Client: The target is the DUF2188 domain-containing protein from Arthrobacter.

Target sequence: MAQTNVETFYEDMLWKTRREGSAQSIVVSTKRSEALKAGRLCAVRDCVDHVIRDMDGRFLYQNSYRDLPETY

Starting binder: NDSLYTPKQQKIFKLLQKLAEKNYGKVKKVYKESGSFYALRAFLEKMFAKKFKKYGLSSKLAQMITNELSDEFADKFN

The predicted pose of the binder on its target:
């Protein structure tokens, strides 16, 4: 049972964080750092991947919090 | 800063952040000349390699730290 990843992206001159495929954003901000922080916290909380896209909508990098080692 | 990193891992994150800051000019030059997040990430990965080995970080954790620091520096330079 896998939850949907969280993505942080740029749209309409705003940085946004949402569940992949959702029409609604969890966070919308003029500051990239705020959207990134929100996305990271959501992804960690839900143990899913956090996908980061650049201003052109292209994949930049992805951190996975799925199946983490016990060290967390 | 959160449940992602233990206090020990948070300290390692700050150490690596400071190491990159100590080399700010070189880090900035790599990014600006290449125009590439991935060139920056590769440079930082190389810079951090000894510390990753010293602290015995898992490959996954090392990648996460490197991604996050690369993003922080790229964002500063943009």
């Amino acid at each position: 049972m896998a939850q949907t990843n969280v993505e942080t992206f740029y749209e309409d001159m705003l940085w946004k964080t949402r569940r992949e495929g959702s029409a609604q954003s969890i966070v919308v901000s003029t500051k990239r750092s705020e959207a990134l922080k929100a996305g990271r916290l959501c992804a960690v909380r839900d143990c899913v991947d956090h996908v980061i896209r650049d201003m052109d909508g292209r994949f930049l990098y992805q951190n996975s919090y799925r199946d983490l080692p016990e060290t967390y | 800063n959160d449940s992602l990193y233990t206090p020990k891992q948070q300290k390692i994150f700050k150490l690596l952040q400071k190491l990159a800051e100590k080399n700010y000019g070189k880090v900035k030059k790599v990014y600006k000349e290449s125009g590439s997040f991935y060139a920056l990430r590769a440079f930082l990965e190389k810079m951090f390699a000894k510390k990753f080995k010293k602290y015995g970080l898992s490959s996954k954790l090392a990648q996460m730290i490197t991604n996050e620091l690369s993003d922080e520096f790229a964002d500063k330079f943009n």

Consultant: Every structure and binding change here is a computational prediction rather than an observation.

Client: The first round is Q9S+Y38L. What happens?

Consultant: The predicted effect is strongly negative. Binder Y38 hydrogen-bonds to the backbone of target F59 and L60, which a leucine side chain cannot do, while binder Q9 has no lasting contact. That suggests position 38 matters, but the replacements come together and the variant cannot be placed reliably.

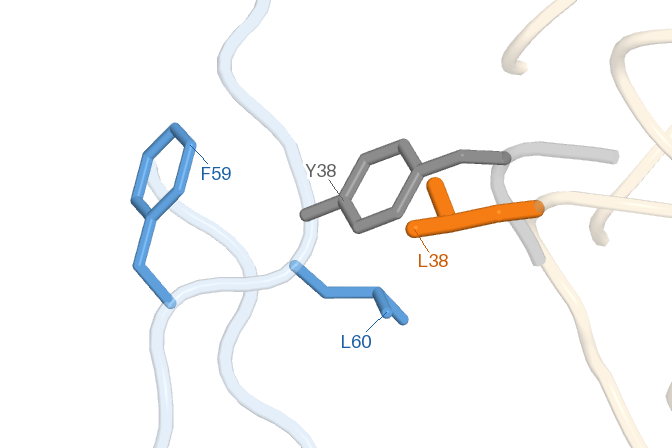
Y38L beside target F59 and L60, with the old side chain gray, the new one orange and target residues blue. Dashes in these pictures mark polar contacts in a single prediction; the text counts only contacts that most of the models share.

Client: What about N67W+D71L?

Consultant: The predicted effect is very negative, with no dependable binding mode. Binder N67 hydrogen-bonds to target N63, and binder D71 forms a salt bridge with target R32 and a hydrogen bond with Y61. Hydrophobic side chains probably suit this polar patch poorly.

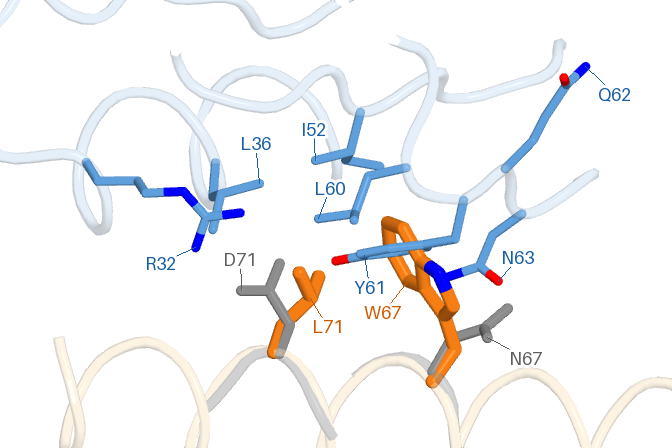
N67W+D71L overlaid on the earlier pose, near target R32, Y61 and N63.

Client: And D2E+D71E?

Consultant: This pair has a negative predicted effect. Binder E71 keeps the bonds to target R32 and Y61 and also reaches L36, while position 2 loses only a faint touch on target L41. These contacts don't explain the decline.

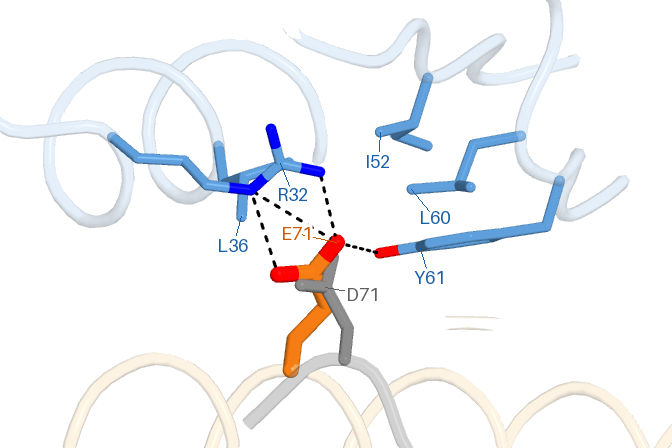
D71E with target R32, L36 and Y61.

Client: How does Q63S+D71K fare?

Consultant: The predicted effect is sharply negative. Binder Q63 only grazes target N63, whereas D71K swaps target R32's acidic partner for a positive charge. Repulsion is plausible, though there is no reliable structure to check.

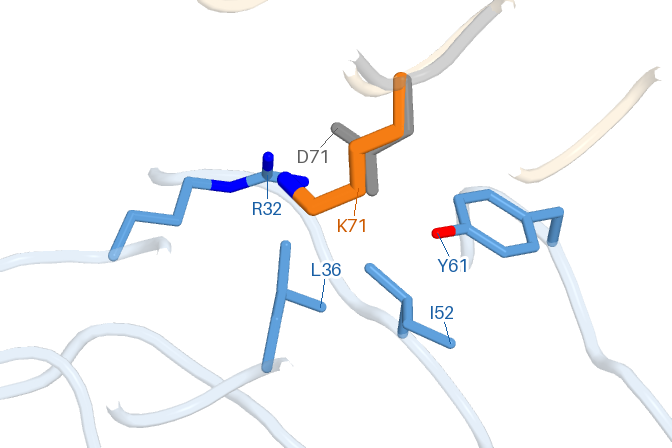
D71K overlaid on the earlier pose, near target R32 and Y61.

Client: What does Y38R do?

Consultant: Its predicted effect is positive, and it enters the parent sequence. Arginine keeps the hydrogen bond to the target's F59 backbone, lies against L60 and adds a salt bridge with D54, which apparently outweighs having target R58's positive charge nearby. Binder F37 also moves from target L60 and Y61 onto W15, R32 and M55.

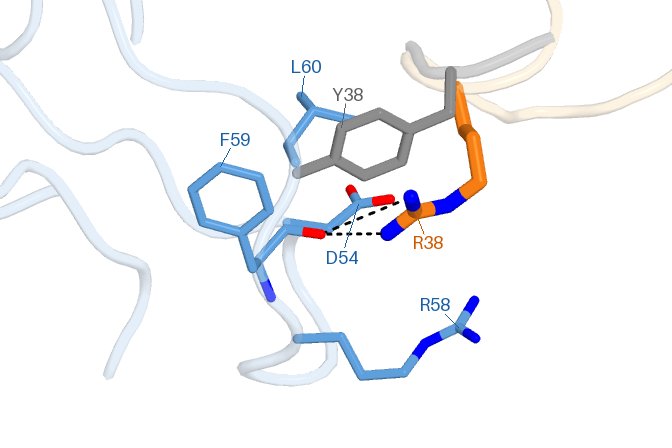
Y38R with target D54, R58, F59 and L60, the old binder overlaid on the new pose.

Client: And I65M?

Consultant: The predicted effect is neutral, so the parent sequence stays. Neither side chain holds a contact with the target. A salt bridge from binder K60 to target D67 disappears at no apparent cost.

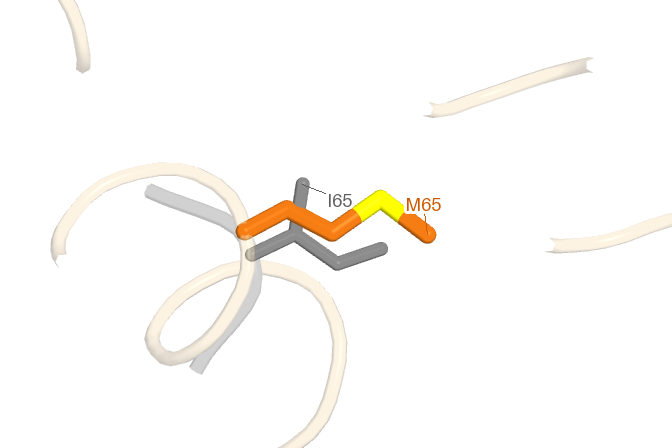
I65M, with no target residue close enough to draw.

Client: What comes of R38W?

Consultant: A large negative effect is predicted. Tryptophan rests on target F59 but gives up the D54 salt bridge and the backbone hydrogen bond, and binder F37 returns to target L60 and Y61. Bulk seems a poor substitute for those polar bonds.

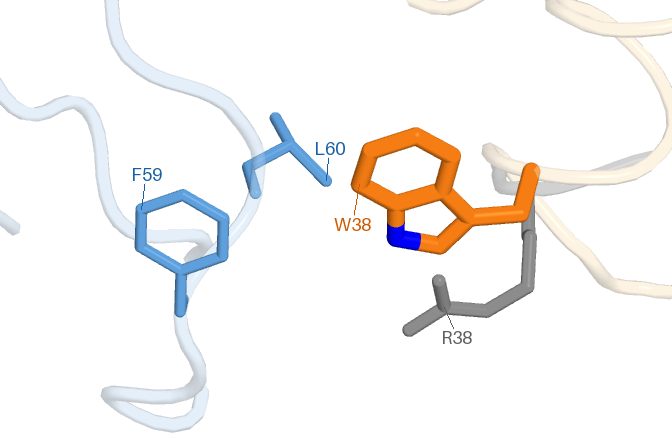
R38W with target F59 and L60, the old binder overlaid on the new pose.

Client: How about E68D+D71P?

Consultant: The predicted effect is heavily negative, leaving no credible pose. Binder E68 and D71 pair with target R40 and R32, respectively. Aspartate shortens the reach toward R40, while proline removes a charge and may distort the binder's third helix. Either could be responsible.

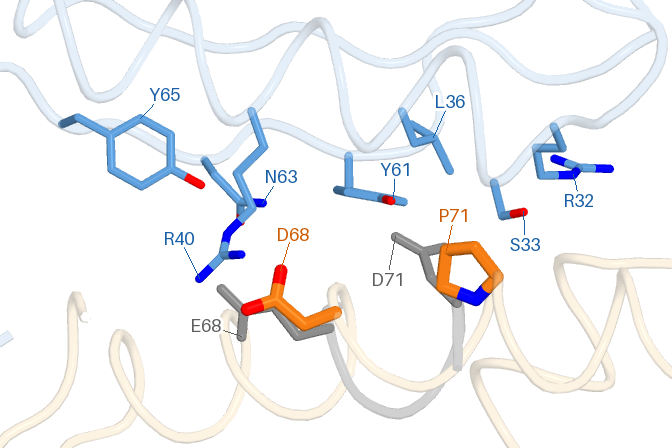
E68D+D71P near target R32, R40 and Y61.

Client: And Q9H+A74V?

Consultant: Here the predicted effect is strongly negative. Binder H9 trades glancing contacts with target T71 and Y72 for a hydrogen bond to the E70 backbone, and V74 loses alanine's light touch on target R32. The binder shifts, taking its L4 off target Y65 and its F37 off W15 and R32, perhaps costing more than the new bond supplies.

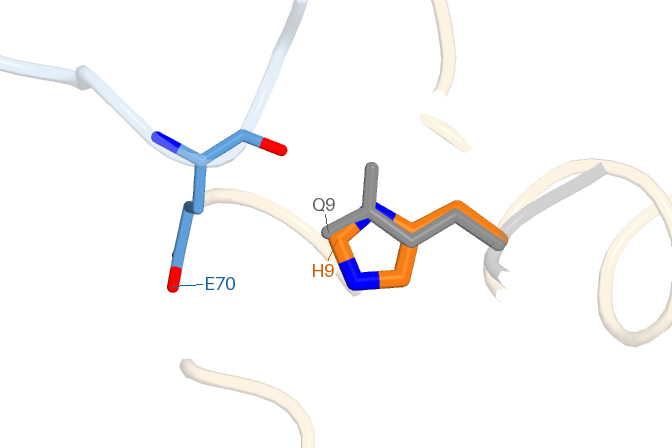
Q9H beside target E70, the old binder overlaid on the new pose.

Client: What does R41Q bring?

Consultant: A steeply negative predicted effect. Binder R41 lies against target Y61, which glutamine hardly reaches, and binder F37 again leaves target W15, R32 and M55. Covering the Y61 ring appears to matter.

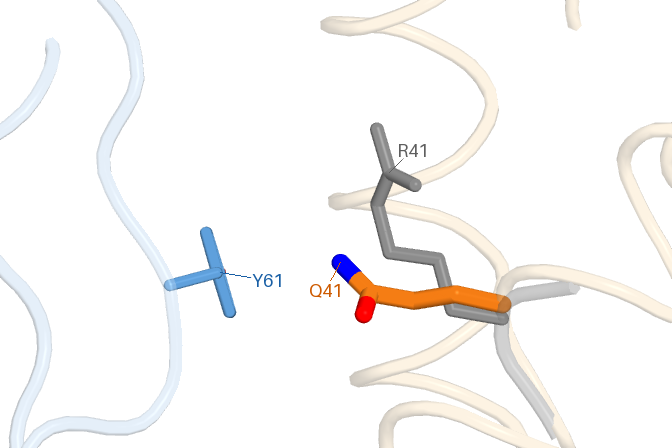
R41Q beside target Y61, the old binder overlaid on the new pose.

Client: What happens with L61H+L69I?

Consultant: The predicted effect is positive, and both join the parent sequence. Neither original leucine holds a target contact, nor does the new I69. Binder H61 brushes target L68, and binder K60 now settles against that residue too. This may help, but the contacts say little about which replacement is responsible.

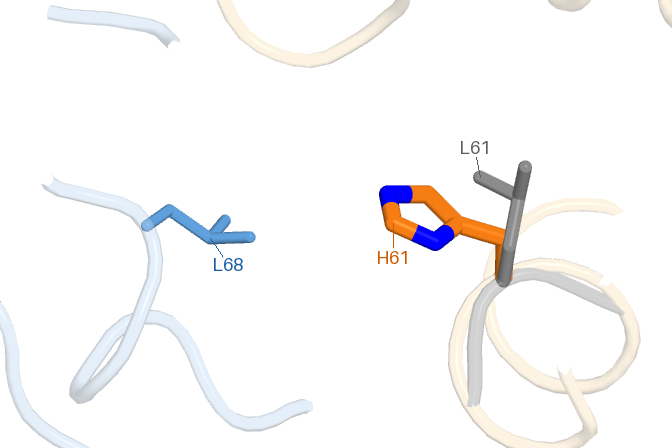
L61H beside target L68.

Client: And L4A?

Consultant: Its predicted effect is very negative. From a loop near the binder's N-terminus, L4 nestles against target V44, Y65 and L68, while alanine reaches only Y65. Binder K60 also loses target L68. This hydrophobic patch seems to need the larger side chain.

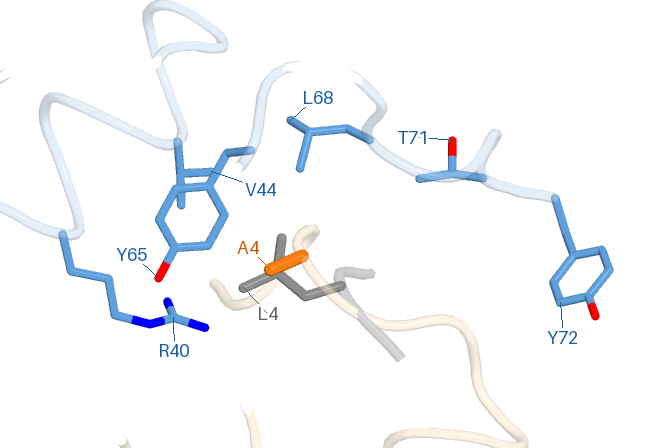
L4A near target V44, Y65 and L68.

Client: How does S3T+F37L do?

Consultant: The predicted effect is negative. Binder T3 adds only a slight contact with target T71. Binder L37 keeps target R32 and picks up L60 but loses W15 and M55, and binder D75 lets go of target S33. Losing the aromatic ring is the likelier cause, though it isn't tested alone.

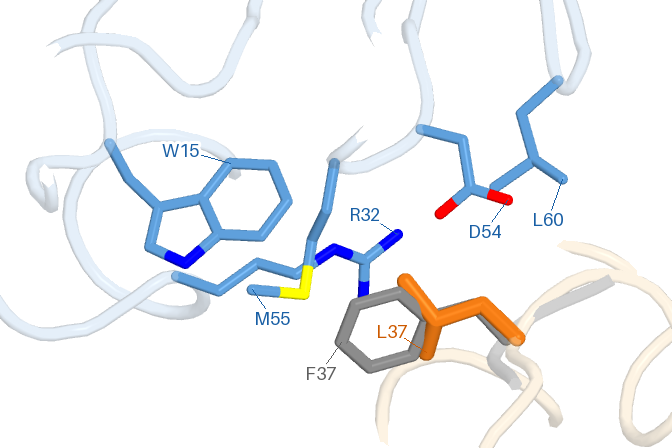
F37L among target W15, R32, M55 and L60.

Client: What about R41H+D71E?

Consultant: Together they have a positive predicted effect and pass into the parent sequence. Binder H41 still covers target Y61. Binder E71 keeps target L36 and the Y61 hydrogen bond, though the R32 salt bridge goes. Binder N67 gains a hydrogen bond to the target's Q62 backbone, and binder K60 switches its backbone partner from target S64 to R66. Since D71E fared worse alongside D2E, its value may depend on context, and neither replacement can take sole credit.

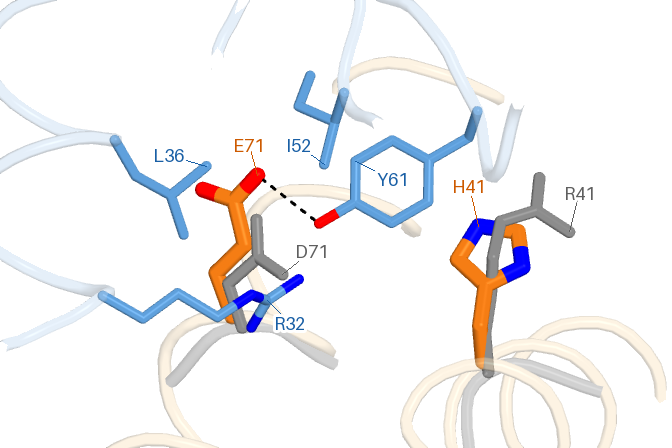
R41H+D71E with target R32, L36 and Y61.

Client: And Q63D?

Consultant: The predicted effect is severely negative. Binder Q63 only skims target Q62 and N63, and aspartate still skims N63, so the local contacts don't explain it. Farther away, binder F37 leaves target W15, R32 and M55, while binder E71 pairs with R32.

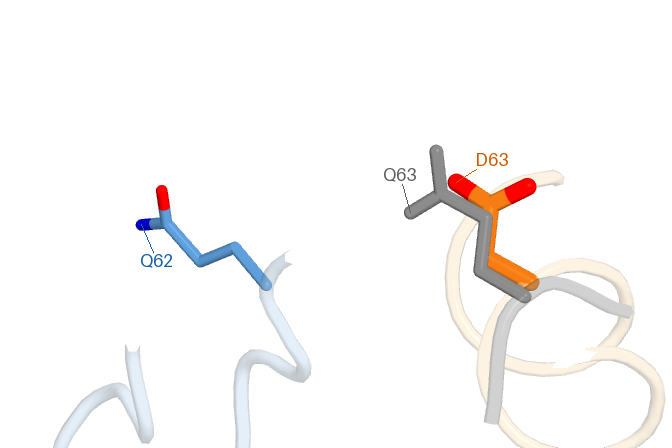
Q63D beside target Q62.

Client: What follows from S3D+E68W?

Consultant: A large negative predicted effect, with no trustworthy placement. Binder S3 has only a marginal contact with target Y72, but E68 forms a salt bridge with target R40. Tryptophan cannot supply that charge, making it the likelier culprit.

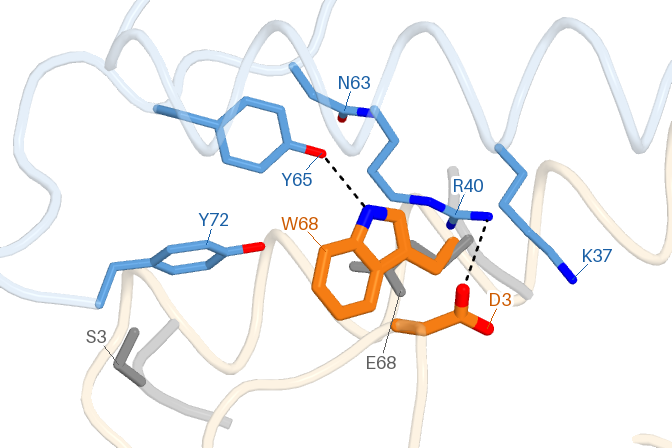
S3D+E68W near target R40, Y65 and Y72.

Client: And D2E+L4A?

Consultant: The predicted effect is strongly negative. Binder E2 gains a faint contact with target R40, while A4 keeps target Y65 but loses V44. The pose shifts, and binder F37 leaves target W15, R32 and M55. This fits the decline with L4A alone.

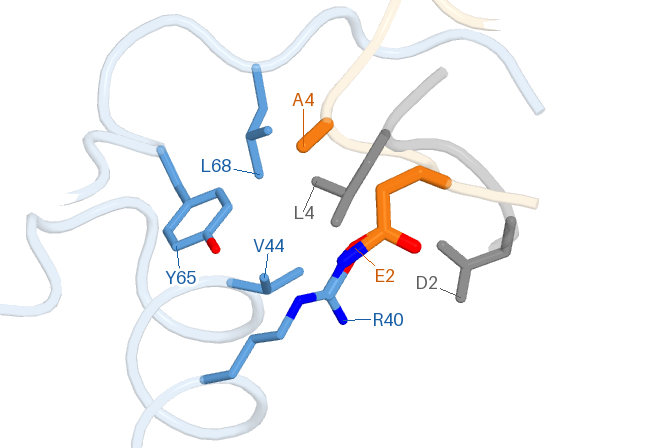
D2E+L4A near target R40, V44 and Y65.

Client: Which design comes out best overall?

Consultant: The one carrying Y38R+R41H+L61H+L69I+D71E. Its modelled interface is confident, and its predicted binding is far better than the start's.

Final binder: NDSLYTPKQQKIFKLLQKLAEKNYGKVKKVYKESGSFRALHAFLEKMFAKKFKKYGLSSKHAQMITNEISEEFADKFN

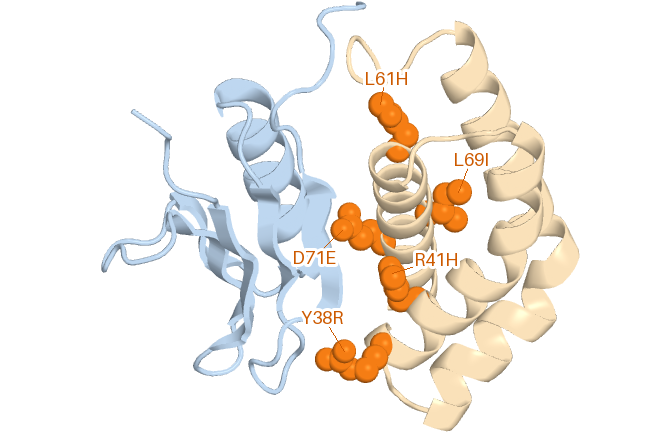
The final complex, with the target pale blue, the binder pale orange and side chains that differ from the start as orange spheres.

Client: So what does this target want from a binder?

Consultant: The predictions favor hydrophobic anchors combined with well-placed polar groups. They favor leucine at binder position 4, against target V44 and Y65, and phenylalanine at 37, against target W15, R32 and M55. That ring's retreat to target L60 and Y61 accompanies several large declines. Arginine suits binder position 38, reaching target D54 and the F59 backbone. Around target Y61, the favored arrangement has binder H41 covering the ring, N67 bonding to the neighboring Q62 and N63, and an acid at 71. Binder E68 supplies a partner for target R40. Binder K60 and M64 line the target's stretch from N63 to L68, though neither is varied.

The predictions argue against shrinking binder L4, or putting tryptophan at 38, glutamine at 41 or aspartate at 63. With less certainty, because the evidence comes from paired replacements, they also disfavor leucine at 37 or 38, tryptophan at 67, shortening E68, and removing the acids at 68 and 71.